The target was a TRASH domain-containing protein from Verrucomicrobiota.

Target sequence: MKNTLLIIAIALLLGCNSTNLTNAKAYPLKTCIVSDNDLNSMGKPVVIMHEGQQIKFCCKPCIKKFKKDPAKYLVKLEE

Starting antibody Fv, numbered sequentially along each chain: VH: QVQLVQSGAEVKKPGASVKVSCKASGYPFTVYYMHWVRQAPGQGLEWMGYIDGDDGDTEYNQKFKDRVTMTRDTSTSTVYMELSSLRSEDTAVYYCARRSLRENGLAYWGQGTLVTVSS VL: DVVMTQSPLSLPVTLGQPASISCRSSQSLDDYDGDSILHWFQQRPGQSPRRLIYKVSNRDSGVPDRFSGSGSGTDFTLKISRVEAEDVGVYYCSQSLFYPITFGGGTKVEIK

Every structure and binding effect described here was computed, and none was measured.

## VH D52E

We began with VH D52E, in CDR-H2, where the aspartate formed a salt bridge with target K65. Predicted binding increased, and this became the working design. The glutamate held no steady contact, though VH L101 gained a backbone hydrogen bond with target T31. Local contacts did not explain the gain.

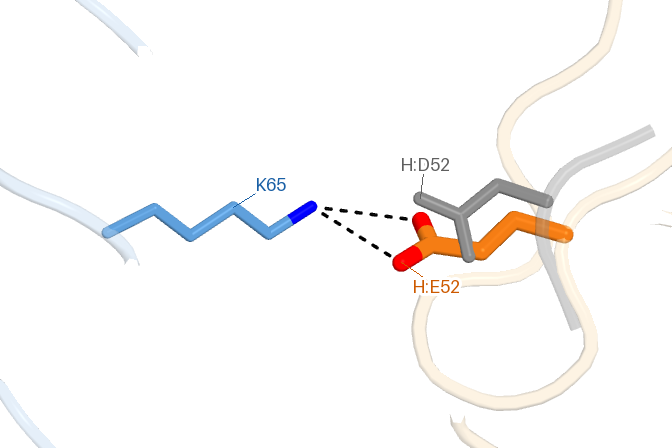
VH D52E near target K65, with the old side chain gray, the new one orange and target residues blue. In every panel, a dashed line is a polar contact in that particular model; the description keeps to bonds found in a majority of the models.

## VH R98Q

Next, VH R98Q replaced a CDR-H3 arginine that paired with target E79. It impaired predicted binding, so we left it behind. Glutamine made no lasting contact, and VH Y32, L101 and R102 also lost contacts with that glutamate. The positive charge probably helped organize this patch.

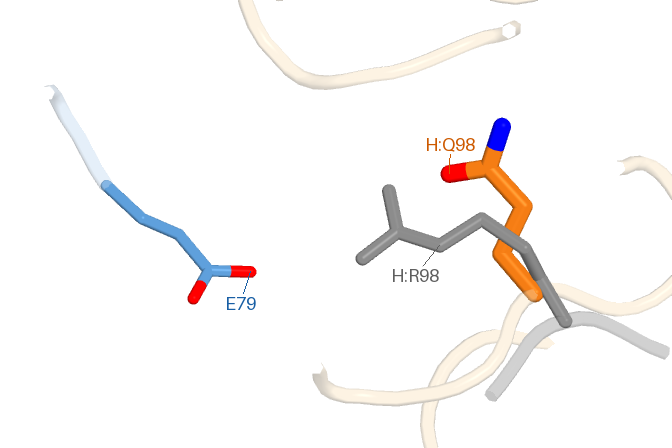
VH R98Q with target E79.

## VH R99Y

Next door, VH R99Y changed an arginine that lay against target D36 and hydrogen-bonded to its backbone. The prediction: a worse binder, not retained. Tyrosine only grazed the target, and VH L101 and R102 lost contacts too. A rigid ring apparently could not replace arginine's flexible reach.

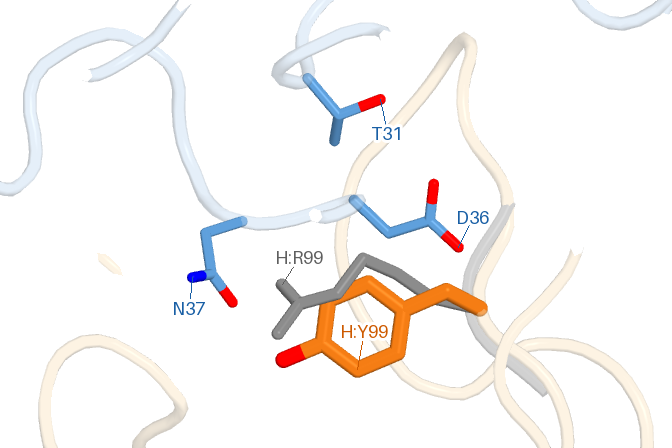
VH R99Y with target T31, D36 and N37.

## VL Y32R

In CDR-L1, VL Y32R replaced a tyrosine resting on target N40 and G43. The variant was expected to bind on par with the working design, which stayed unchanged. Arginine kept that packing, reached target K44 and hydrogen-bonded to the G43 backbone. Either large side chain seemed able to cover this loop.

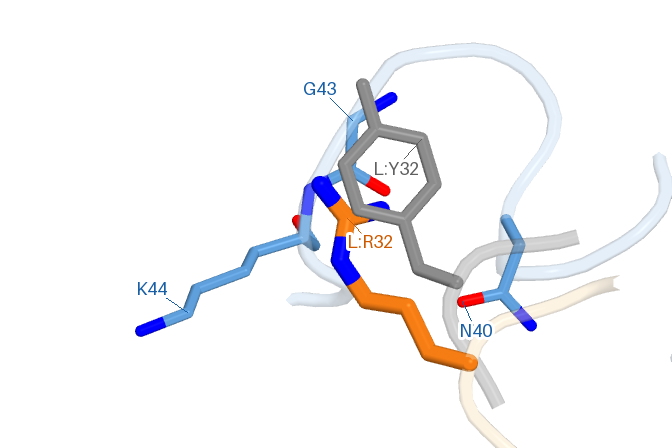
VL Y32R with target N40, G43 and K44.

## VH Y32R/T58A

Then came VH Y32R/T58A. The CDR-H1 tyrosine touched target K76 and hydrogen-bonded to E79, while the threonine had no steady contact. Predicted binding decreased, and neither was kept. Arginine formed salt bridges with target D36 and E79 but sat close to K76. Repulsion may have outweighed those bridges, although the alanine could have contributed.

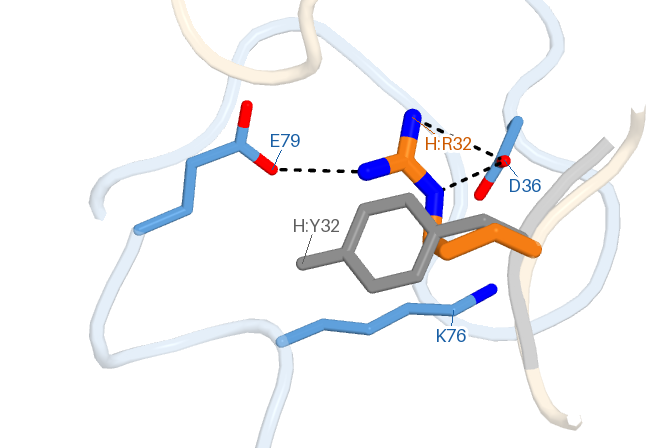
VH Y32R with target D36, K76 and E79.

## VH R102F

VH R102F changed a CDR-H3 arginine that packed against target P28 and E79 and hydrogen-bonded to the L77 and E79 backbone. This substitution hurt modelled binding and was dropped. Phenylalanine lay against target P28, L29 and E79, but its ring cannot donate hydrogen bonds. Packing alone was probably insufficient.

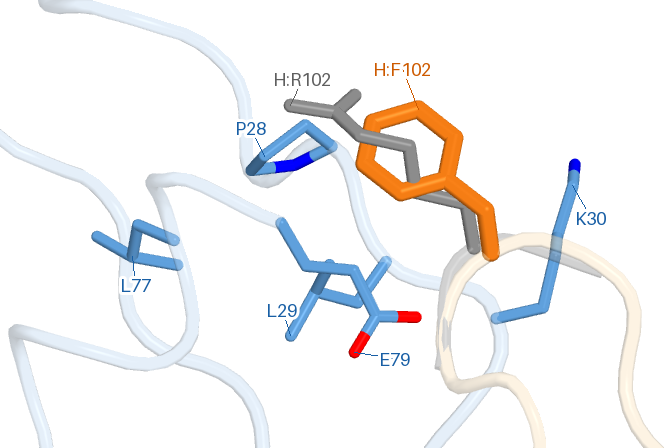
VH R102F with target P28, L29, K30, L77 and E79.

## VH P28T and VL L97E

Here we paired VH P28T with VL L97E. The proline touched target V75, and the CDR-L3 leucine touched target D38 and S41. Together: a better predicted binder, and the new working design. Both replacements kept those contacts, and VH Y32 gained packing against target E79. With the new glutamate near the like-charged target D38, the gain had no obvious explanation or single source.

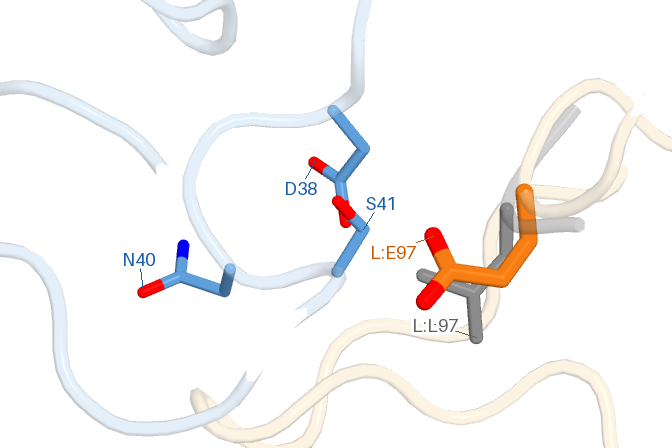
VL L97E with target D38, N40 and S41.

## VH V31W and VL D33Y

VH V31W came with VL D33Y. The valine packed against target K72 and K76, with a backbone hydrogen bond to K76; the aspartate paired with target K30 and touched N40. The variant was expected to bind far more weakly, and we discarded it. It could not be placed reliably on the target. Tryptophan's bulk, the missing charge or both might have been responsible.

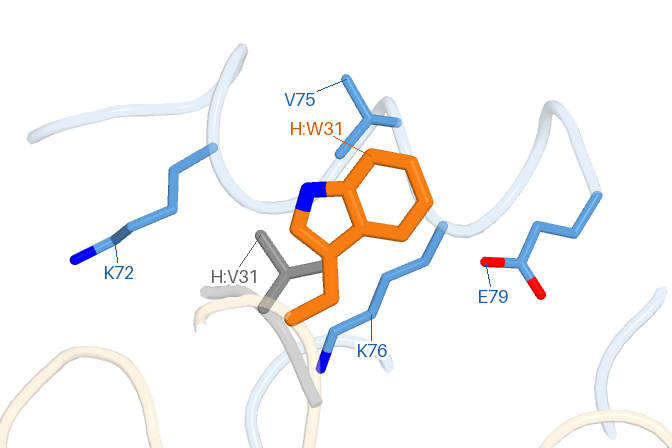
VH V31W with target K72, V75, K76 and E79.

## VH D54S/D57Y

Back in CDR-H2, VH D54S/D57Y removed aspartates paired with target K72 and K65, respectively. Computed binding fell, so both aspartates stayed. Serine still hydrogen-bonded to target K72, but tyrosine found no steady partner, and VH D55 lost its bridge to K72. These helical lysines seemed to favor an acidic loop.

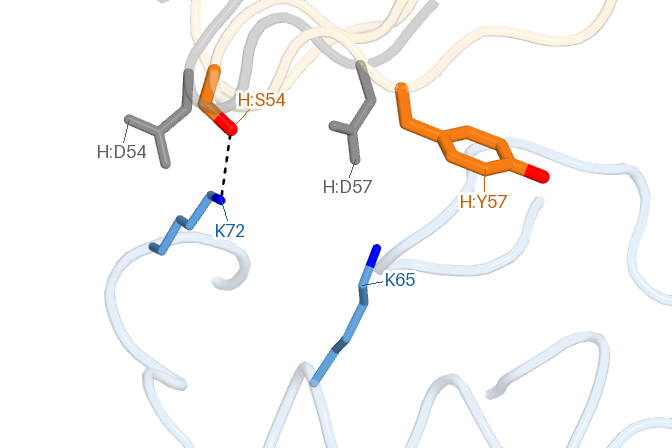
VH D54S/D57Y with target K65 and K72.

## VH L101Q and VL Y99N

Now consider VH L101Q with VL Y99N. The leucine packed against target L29 and K76, its backbone bonding to K30 and T31. The tyrosine touched target D36 and hydrogen-bonded to its backbone. The pair improved predicted binding and joined the working design.

Glutamine kept the contacts with target L29 and the K30 backbone, and hydrogen-bonded to T31 and D36. The asparagine and VH Y50 both bonded to target N37, while VH R98 lost its bridge to E79. Amides, which both donate and accept hydrogen bonds, plausibly suited this polar loop, though neither was tested alone.

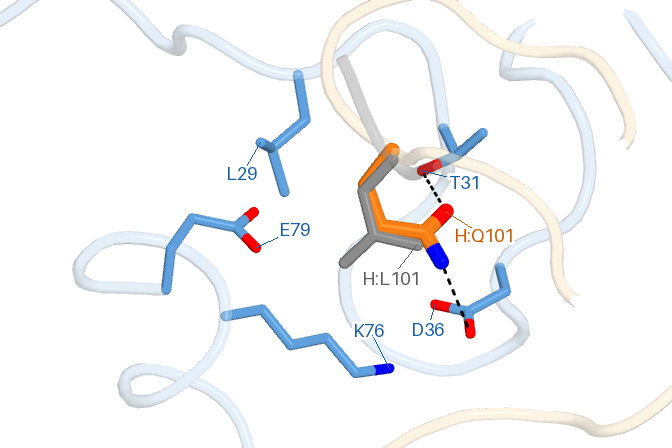
VH L101Q with target L29, T31, D36, K76 and E79.

## VH T30P/N104S

In VH T30P/N104S, the threonine had only brushed target K72, and the CDR-H3 asparagine had hydrogen-bonded to target D38. The prediction: essentially unchanged binding, so neither was adopted. Proline made no steady contact, and serine rested against target K30. VH R98 regained its bridge to target E79 while VH Q101 lost its bond to D36, so gains and losses may have balanced.

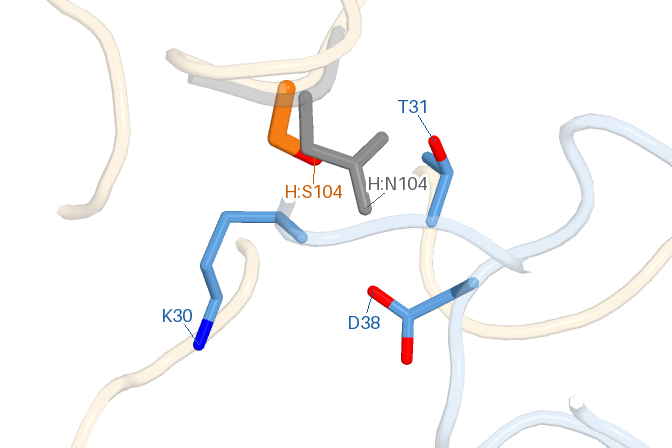
VH N104S with target K30, T31 and D38.

## VH T30P and VL D60A

VH T30P returned with VL D60A, which removed a CDR-L2 aspartate lacking steady target contact. We could expect binding much like the working design's, and kept that design. Neither new residue engaged the target, suggesting that both positions were peripheral.

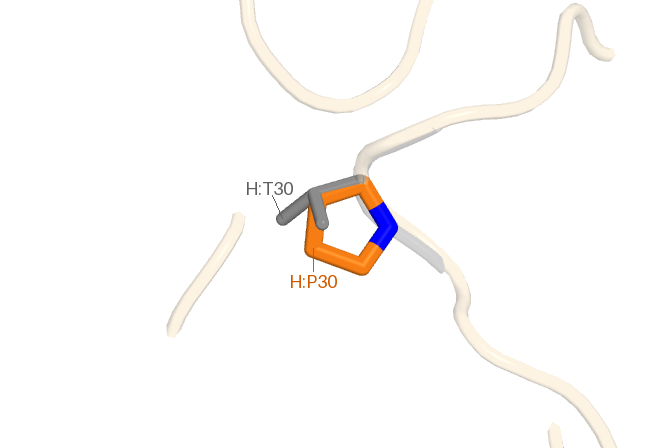
VH T30P, with no target residue close enough to draw.

## VH N104K

VH N104K revisited the asparagine bonded to target D38. Predicted binding dropped sharply, and we rejected it. No reliable bound arrangement emerged. Since serine had been tolerated, losing the hydrogen bond was probably not the explanation. A long, positive side chain may instead have crowded the site or repelled target K30.

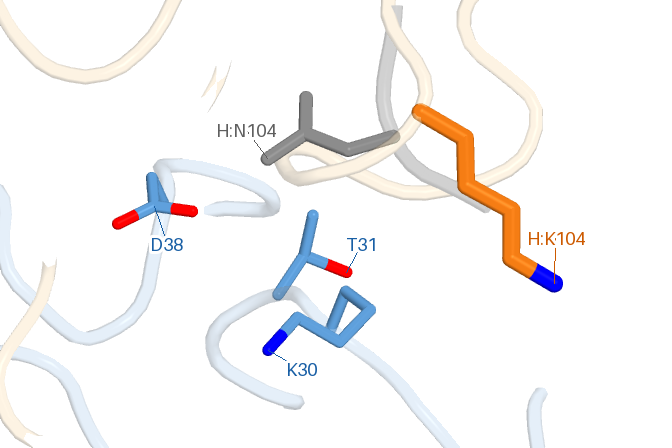
VH N104K laid onto the earlier design's pose, with target K30, T31 and D38.

## VH D57Y and VL Y32G

VH D57Y was combined with VL Y32G. The aspartate paired with target K65, and the tyrosine covered target N40, G43, K44 and P45. The combination weakened modelled binding and went no further. Neither replacement held a contact, although VH E52 picked up target K65. Glycine, unlike the earlier arginine, left the loop uncovered, but the lost acid could also have mattered.

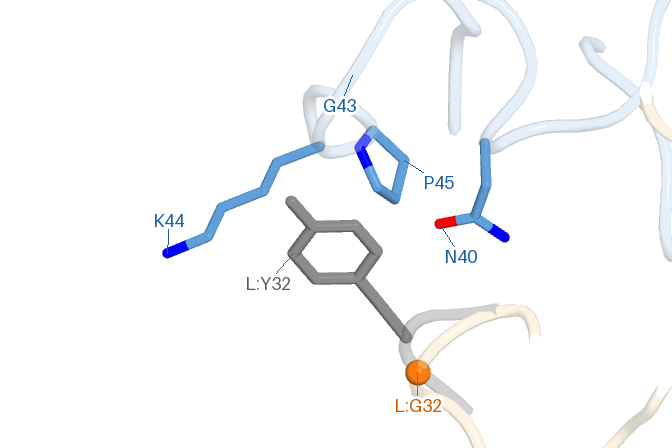
VL Y32G with target N40, G43, K44 and P45.

## VH Y32N/R102K

With VH Y32N/R102K, we changed the tyrosine against target K76 and the arginine that touched target P28 and L29 and bonded to the L77 backbone. The prediction: a poorer binder, also set aside. Asparagine lost contact, and lysine offered only a hydrogen bond to the target E79 backbone. Preserving charge may not have been enough, though the missing ring could equally have been the cause.

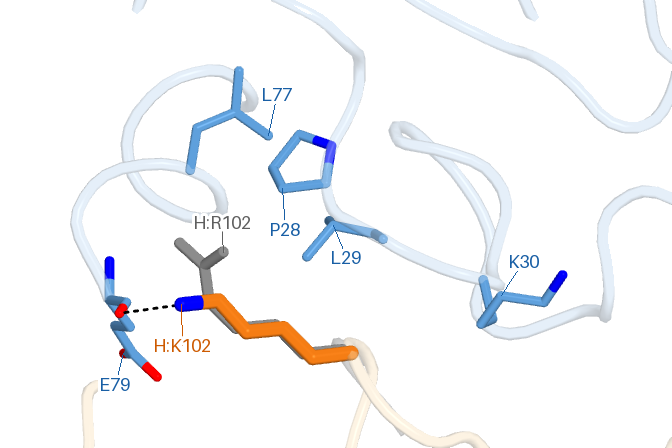
VH R102K with target P28, L29, K30, L77 and E79.

## VH Y50H/D55E

VH Y50H/D55E altered a tyrosine that packed against and hydrogen-bonded to target N37, and an aspartate bridging target K65 and K72. Binding was expected to stay about level, and the working design stood. Histidine only skimmed the target, and glutamate kept just the K65 bridge. Neighboring acids perhaps cushioned the loss.

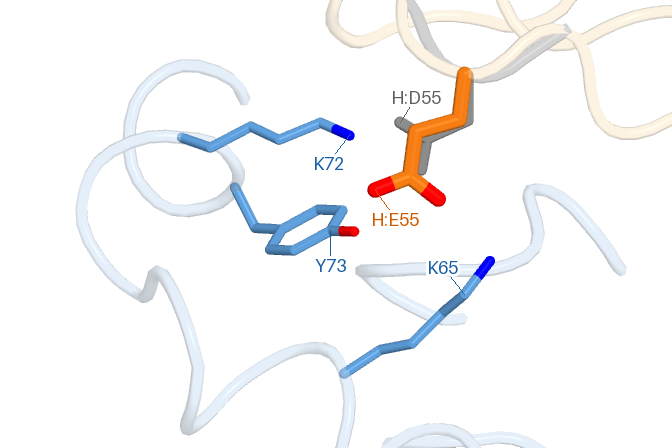
VH D55E with target K65, K72 and Y73.

## What the predictions favored

The best design carried VH P28T/D52E/L101Q and VL L97E/Y99N. It was predicted to bind far better than the starting Fv, with a confidently modelled interface.

Final sequence: VH: QVQLVQSGAEVKKPGASVKVSCKASGYTFTVYYMHWVRQAPGQGLEWMGYIEGDDGDTEYNQKFKDRVTMTRDTSTSTVYMELSSLRSEDTAVYYCARRSQRENGLAYWGQGTLVTVSS VL: DVVMTQSPLSLPVTLGQPASISCRSSQSLDDYDGDSILHWFQQRPGQSPRRLIYKVSNRDSGVPDRFSGSGSGTDFTLKISRVEAEDVGVYYCSQSEFNPITFGGGTKVEIK

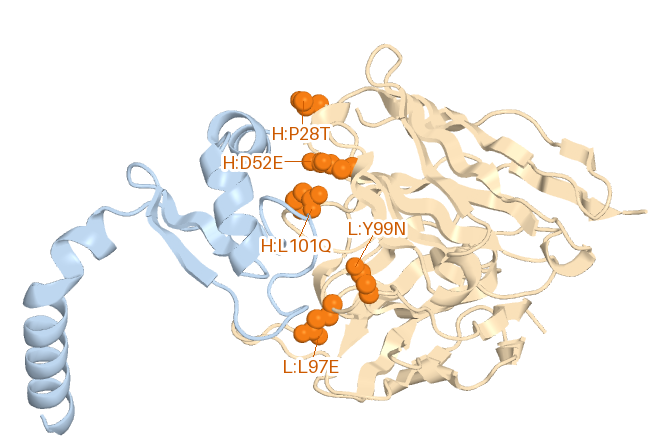
The final complex, with the target pale blue, the binder pale orange and side chains differing from the start as orange spheres.

The predictions favored acids facing the target's lysines: VH E52, D54, D55 and D57 toward K65 and K72, and VL D31, D33 and D35 around K30. They favored amides at VH 101 and VL 99, taken together, for hydrogen bonding to target T31, D36 and N37. Arginine was preferred at VH 98, 99 and 102, although VH R98 held no steady contact in the final model.

For packing, they favored compact VH V31 and aromatic VH Y32 against target K76, and a large side chain at VL 32 over target N40 to P45. Several of these preferences rested on paired substitutions.

The changes to avoid were lysine at VH 104, aromatic rings at VH 99 or 102, stripping acids from CDR-H2, and combining VH V31W with VL D33Y. Extra salt bridges alone did not guarantee better predicted binding.